Biochemist: An arginine sits in a loop of our target, a BlaI/MecI/CopY family transcriptional regulator. How does the starting minibinder meet it?

The target's sequence: MERQERQERPRREPRPRRRGQGELESQVLAALHAAPGPVGAAWVQERVGGDLAYTTVMTILTRLLAKGAVTRERAGRSFLWRSAADEAGLAALRMRKVLDGERDREAVLASFVTTLSADDERLLRDLLGEAGDGTATEA

The starting binder's sequence: SEEERERTKKKLITAQKELPQAQRHYPEGQSKLAQAKADGDEQEVAELKIVLKENLEVQAATIADIKKAKEALA

Computed backbone of the complex, before any changes:
Amino acid sequence: MERQERQERPRREPRPRRRGQGELESQVLAALHAAPGPVGAAWVQERVGGDLAYTTVMTILTRLLAKGAVTRERAGRSFLWRSAADEAGLAALRMRKVLDGERDREAVLASFVTTLSADDERLLRDLLGEAGDGTATEA
Amino acid sequence: SEEERERTKKKLITAQKELPQAQRHYPEGQSKLAQAKADGDEQEVAELKIVLKENLEVQAATIADIKKAKEALA
């Protein structure tokens, strides 16, 4: 019984407001994805929900910026924000961050490959073969 | 020139509108920072410090813009 506490259901811990950071981050990204272009934090605040504080939106945007999931541009003395990528691109950035955060990336990649379905393995081979040709890539 | 004067007037009006918004958001951020500290959420504390620092920089720059525009229009 050497490790039951560590990986045990974090949902048991008495955390008052952990509320999935990922849920709020996903809501902000969805709002940016639906936006007609770069938008201000106040626009995001209104789109996501009326009870979300402005400074909370700013904190989430700052975190997403640090992760590379969004970009911003200065508009006067404020910033306009946009998603750096669509849903697939965001997922790819998250996967990249996991890989970059590991010391032994070869081991991580090898383990990940063993989880692939036969269909995913074939798709990955085709995509890597196309990239090697230096021509068409699928968006 | 008259075009520059009109441009300066527009910048002044915009800055005068934006400054109170930044000033309102700072106390909100301070309250959230205090809560994050009480919760022991060190990551949120660090992020809020970044947000608040940028807010202060915006306030200072906007105040300077207002002053400069008023002097140019005087």

Structural biologist: That is target Arg77. The binder's second helix lays Val58 and Ala61 against it and offers a salt bridge from Asp65. Along the same helix, Glu54 pairs with target Arg72, Val51 meets target Met58, and Ile50 meets target Thr62. Binder Glu47 rests on target Thr59 and pairs with target Arg63, which also hydrogen-bonds to binder Gln43. From the first helix, His25 leans on target Tyr54. None of these binders has been made or assayed, so all structures and outcomes are predictions.

Biochemist: What happens when we change binder Lys32 to Met?

Structural biologist: That is predicted to be advantageous, and this mutant becomes the template for further changes. The lysine, in the first helix, only grazes target Ala53, Thr55 and Thr56. Methionine settles against both threonines, and binder Glu28 gains a hydrogen bond to target Thr55. A flexible, uncharged side chain probably suits the threonine methyl groups better.

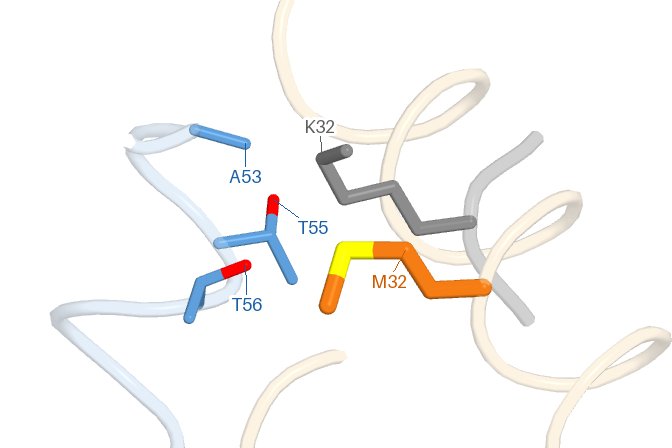
Binder Lys32 to Met beside target Ala53, Thr55 and Thr56, with the old side chain gray, the new one orange and target residues blue. These views use one predicted model apiece and draw its polar contacts as dashes; the text counts only contacts that most of the models share.

Biochemist: How about Gln35 to Asn, Val51 to Ile and Glu54 to Lys together?

Structural biologist: The combination is predicted to be severely damaging, with no reliable bound arrangement. Gln35 only brushes target Arg12, whereas Val51 sits against target Met58 and Glu54 pairs with target Arg72. Lysine facing arginine is a plausible cause, but the three effects cannot be separated.

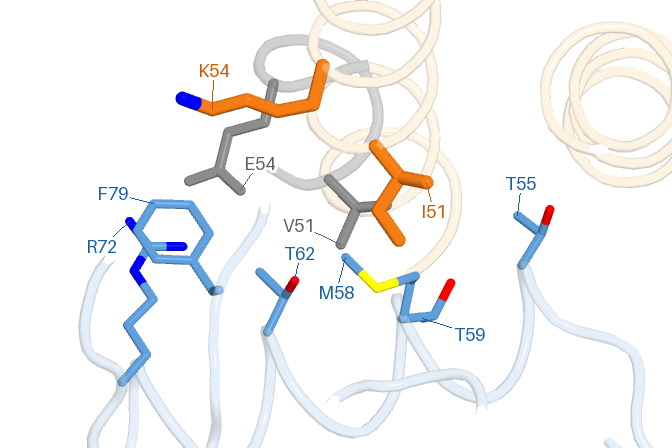
Binder Val51 to Ile and Glu54 to Lys near target Met58, Thr62 and Arg72.

Biochemist: And Gln43 to Phe, Ala61 to Gly and Asp65 to Val?

Structural biologist: This mutant is also predicted to be very damaging and cannot be placed with confidence. In this template Gln43 hardly reaches target Arg63. The other two changes remove a methyl group and a negative charge from beside target Arg77, and glycine may also loosen the helix.

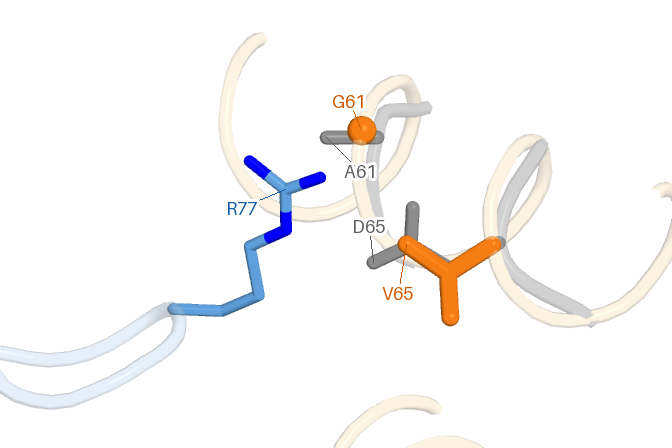
Binder Asp65 to Val and Ala61 to Gly by target Arg77, overlaid on the template's pose.

Biochemist: What does Glu44 to Asn do?

Structural biologist: It is predicted to be tolerated, with no real gain, so the template stays. This second-helix glutamate skims target Gln21 and Thr59, while asparagine skims target Thr59 and Arg63. Neither seems to contribute much.

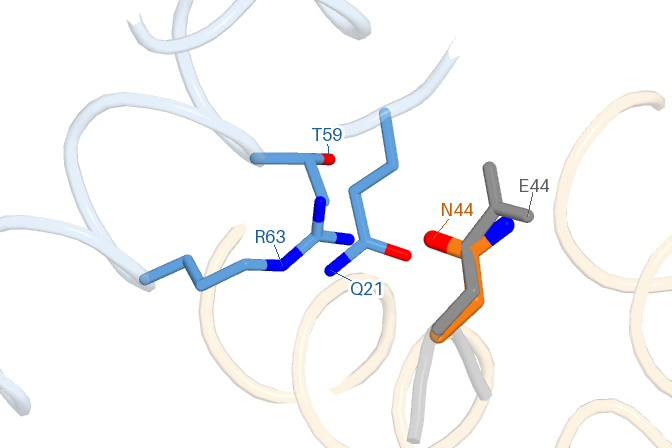
Binder Glu44 to Asn with target Gln21, Thr59 and Arg63.

Biochemist: And Leu48 to Asn?

Structural biologist: That one is predicted to be highly damaging, leaving no dependable complex. Leu48 makes only glancing contact with target Thr55 and Thr59, so its contacts don't explain the loss. Perhaps leucine supports the binder's own fold, since asparagine is polar and a poorer helix former.

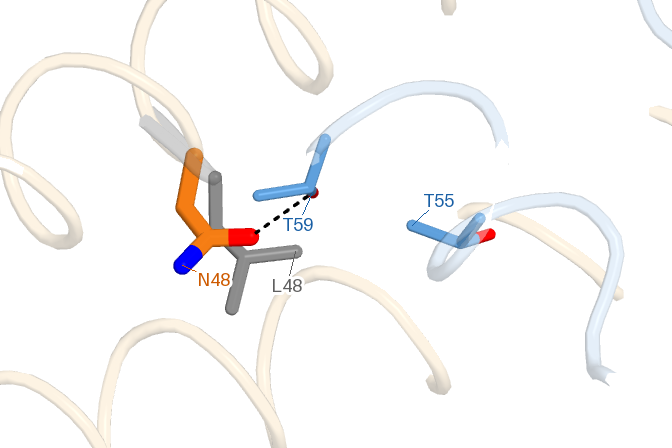
Binder Leu48 to Asn opposite target Thr55 and Thr59.

Biochemist: Suppose we combine Leu48 to Met, Val51 to Glu and Glu54 to Arg.

Structural biologist: Together they are predicted to be severely damaging, and the binder's placement becomes uncertain. A charge replaces the valine against hydrophobic target Met58, and an arginine replaces the acidic partner of target Arg72. Either could hurt, as could losing Leu48.

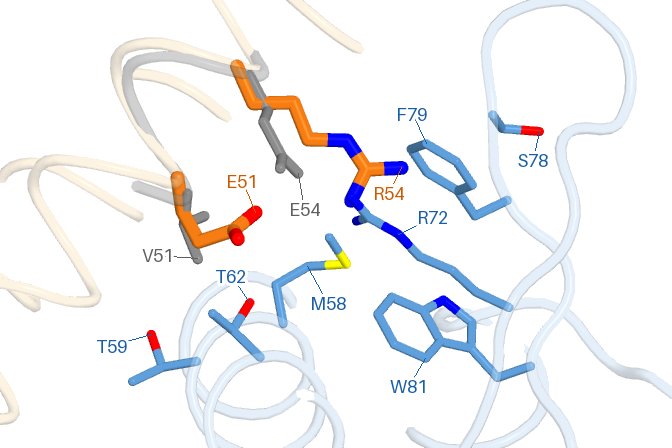
Binder Val51 to Glu and Glu54 to Arg, overlaid on the template's pose, near target Met58, Arg72 and Phe79.

Biochemist: In the first helix, what about Glu28 to Ile?

Structural biologist: It is predicted to be strongly damaging. Glutamate hydrogen-bonds to target Thr55, which an isoleucine side chain cannot do, and the replacement merely brushes target Ala53. This spot appears to need a hydrogen-bond acceptor.

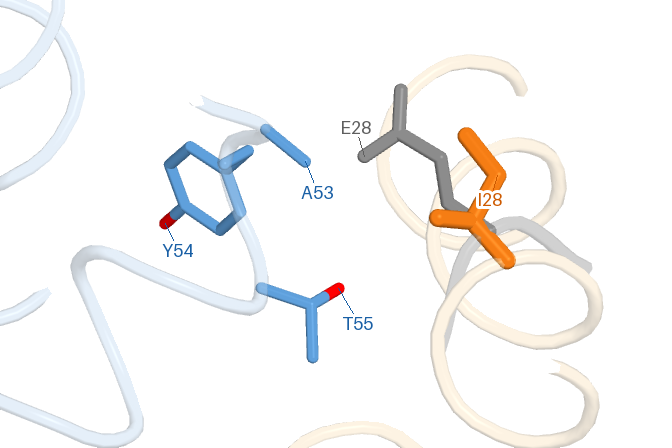
Binder Glu28 to Ile beside target Ala53, Tyr54 and Thr55.

Biochemist: How do Met32 to His, Asp39 to Gln and Val51 to Trp fare?

Structural biologist: The set is predicted to be very damaging, with no convincing docking. It gives up the methionine lying on target Thr55 and Thr56, and tryptophan may be too bulky where valine meets target Met58. Asp39 has only a faint contact with target Arg17, though no change can be singled out.

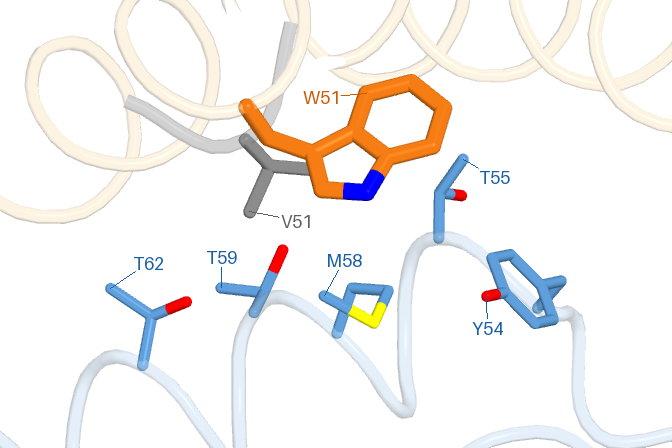
Binder Val51 to Trp among target Tyr54, Thr55, Met58, Thr59 and Thr62.

Biochemist: What about Gly29 to Leu alone?

Structural biologist: Leucine there is predicted to be severely damaging, and no trustworthy complex emerges. The first-helix glycine just reaches target Thr55. There may be no room for a large side chain, either against the target or within the binder.

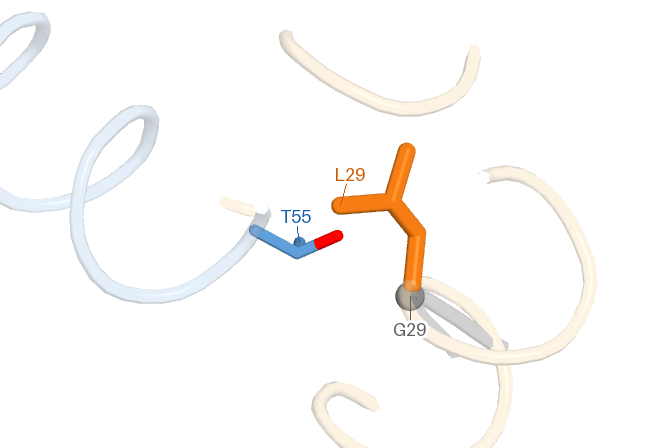
Binder Gly29 to Leu near target Thr55, overlaid on the template's pose.

Biochemist: Take Glu28 to Ser, Gln43 to Trp and Val58 to Gln.

Structural biologist: This mutant is predicted to be highly damaging and has no clear binding position. Serine may be too short to keep the hydrogen bond to target Thr55. Glutamine also replaces a nonpolar contact with target Arg77, and tryptophan adds bulk near target Arg63, so the cause remains open.

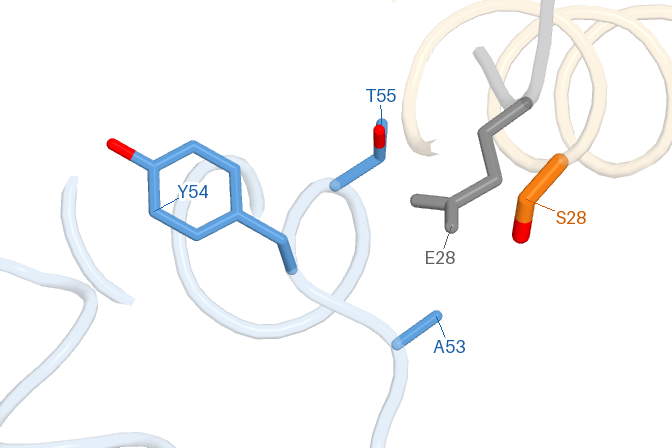
Binder Glu28 to Ser with target Ala53, Tyr54 and Thr55.

Biochemist: What follows from Glu47 to Arg?

Structural biologist: The reversal is predicted to be severely damaging, with no credible bound structure. Glu47 lies against target Thr59 and Arg63 and forms a salt bridge with the latter. Arginine presumably turns that attraction into repulsion.

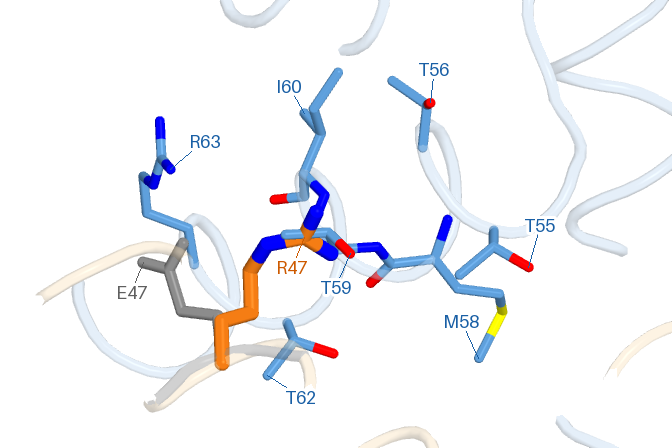
Binder Glu47 to Arg, overlaid on the template's pose, near target Thr59, Thr62 and Arg63.

Biochemist: And Gln43 to Met?

Structural biologist: Methionine is predicted to be tolerated, without enough effect to replace the template. Glutamine's light touch on target Arg63 gives way to no lasting contact, which suggests it is dispensable.

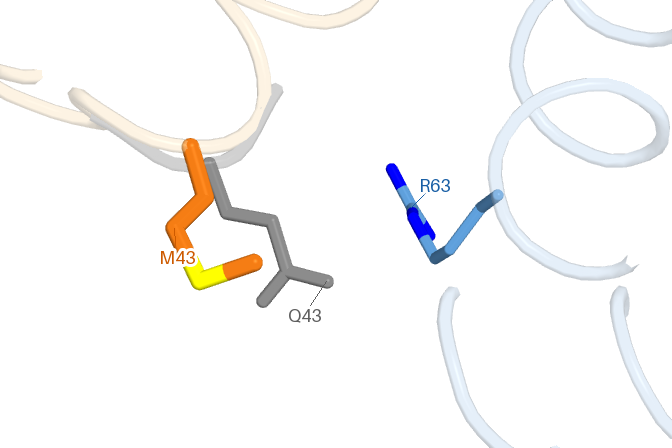
Binder Gln43 to Met near target Arg63.

Biochemist: What about Asp65 to Glu?

Structural biologist: This change is predicted to be advantageous, and it joins Met32 in the template. Surprisingly, the aspartate's salt bridge is lost, and glutamate only grazes target Arg77. That arginine instead gains a salt bridge from binder Glu18 and a hydrogen bond from binder Thr62. The benefit probably comes from these new partners.

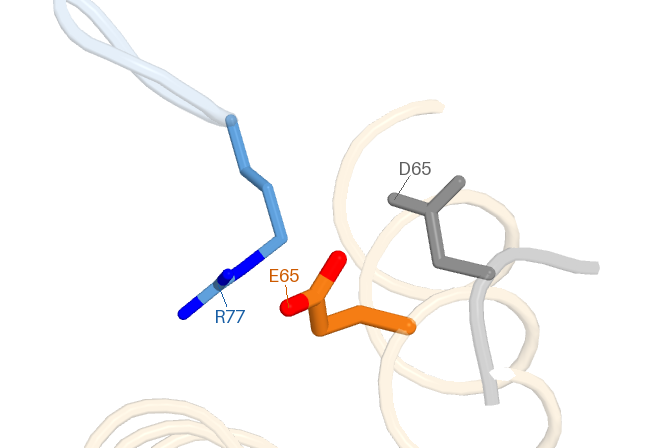
Binder Asp65 to Glu beside target Arg77.

Biochemist: How does Lys11 to Glu compare with that template?

Structural biologist: It is predicted to be tolerated, about level, and is not kept. Neither residue at this first-helix position keeps a contact with the target, which may be why the charge matters little.

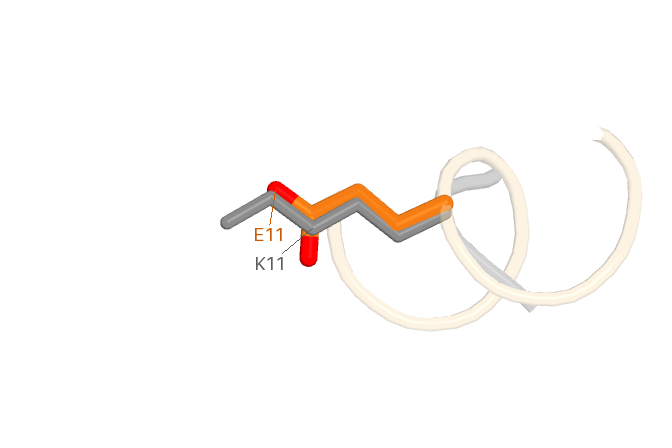
Binder Lys11 to Glu, with the old binder overlaid on the new pose and no target residue close enough to draw.

Biochemist: And Glu44 to Lys?

Structural biologist: That too is predicted to be tolerated, leaving the template as it is. Both side chains only skim target Thr59 and Arg63. With acidic, neutral and basic residues all accepted, binder position 44 looks peripheral.

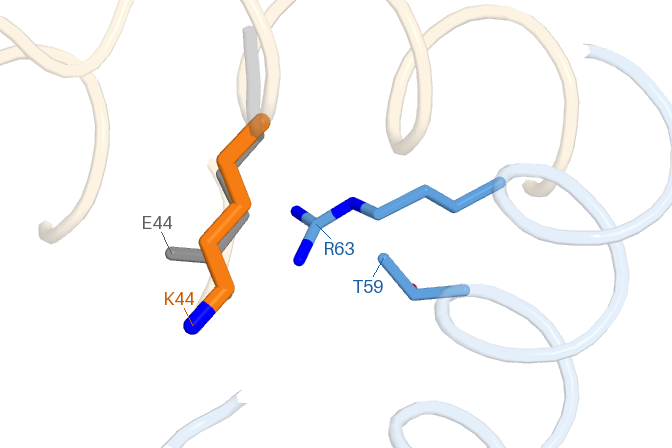
Binder Glu44 to Lys with target Thr59 and Arg63.

Biochemist: Consider Met32 to Glu, Lys53 to Arg and Glu65 to Asp.

Structural biologist: The trio is predicted to be strongly damaging, with no reliable placement. Lys53 has no persistent target contact, and aspartate near target Arg77 is compatible with earlier templates. Suspicion therefore falls on putting a charge where methionine covers target Thr55 and Thr56, although that change is not isolated.

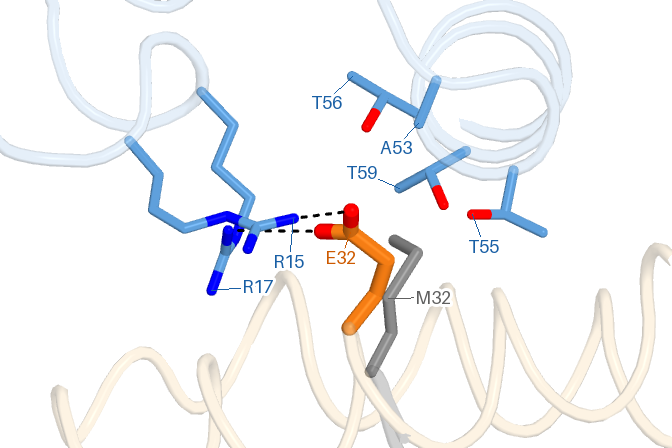
Binder Met32 to Glu near target Ala53, Thr55, Thr56 and Thr59.

Biochemist: What of Leu48 to Thr, Ile50 to Asn and Thr62 to Asp?

Structural biologist: They are predicted to be very damaging as a group, and the complex is left uncertain. Polar residues replace Leu48, on the fringe of target Thr55 and Thr59, and Ile50, which rests on target Thr62. The binder's own Thr62, hydrogen-bonded to target Arg77, goes too. Any of these could matter.

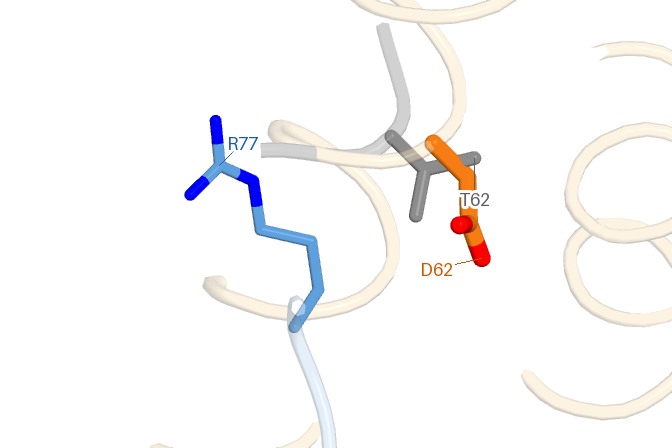
Binder Thr62 to Asp beside target Arg77.

Biochemist: And Val58 to Phe, Ala61 to Leu and Glu65 to Asp?

Structural biologist: This mutant is predicted to be advantageous and becomes the template. Val58 by now only brushes target Arg77, whereas phenylalanine lies against both Arg77 and Ser78 of the target. Leu61 maintains the contact with that arginine, and Asp65 restores its salt bridge. Binder Glu47 also shifts its packing from target Thr59 to target Thr62. Larger nonpolar side chains plausibly cover the loop better, but the credit belongs to the set.

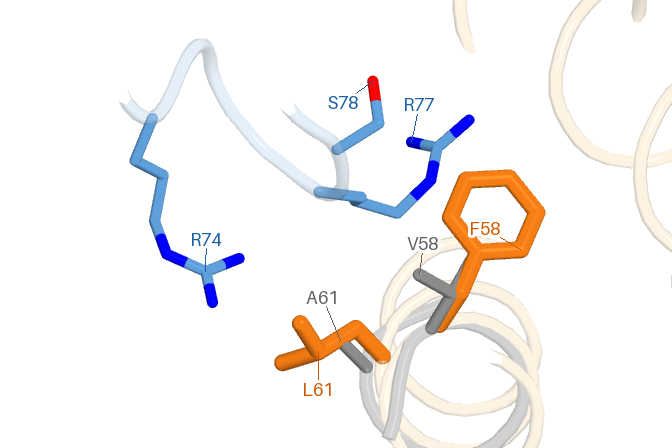
Binder Val58 to Phe and Ala61 to Leu with target Arg74, Arg77 and Ser78.

Biochemist: Which design comes out best overall?

Structural biologist: That one, which is predicted to be far better than the start. It carries Lys32 to Met, Val58 to Phe and Ala61 to Leu, with position 65 back at aspartate.

Its sequence: SEEERERTKKKLITAQKELPQAQRHYPEGQSMLAQAKADGDEQEVAELKIVLKENLEFQALTIADIKKAKEALA

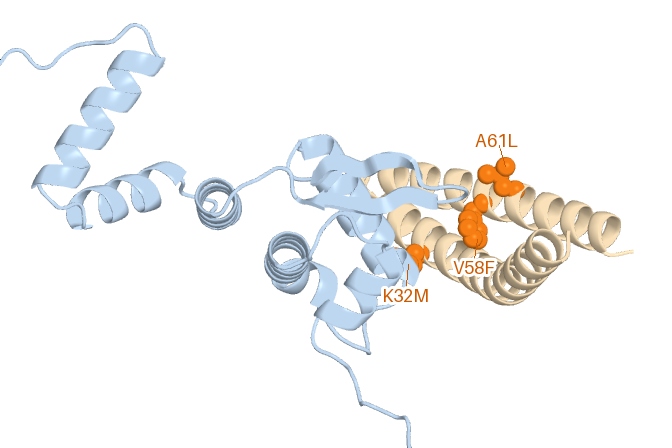
The whole final complex, with the target pale blue, the binder pale orange and side chains that differ from the start as orange spheres.

Biochemist: So what does this target want from a binder?

Structural biologist: The predictions favor acidic partners for its arginines: binder Glu47 for target Arg63, Glu54 for target Arg72, and Glu18 with Asp65 for target Arg77. Around that loop arginine, they also favor a hydrogen bond from binder Thr62 and the combined nonpolar bulk of Phe58 and Leu61.

On the target's helical surface, they favor binder Met32 over target Thr55 and Thr56, with Glu28 hydrogen-bonding to target Thr55. The best model also keeps binder His25 against target Tyr54, and hydrophobic Ile50 and Val51 against target Thr62 and Met58, respectively.

Within the binder, the predictions argue against a positive charge at 47, a nonpolar residue at 28, bulk at 29 and a small polar residue at 48. Basic residues at 54, and charge or bulk at 51, look risky too, though that evidence comes only from combined changes. Positions 11, 43 and 44 appear more forgiving.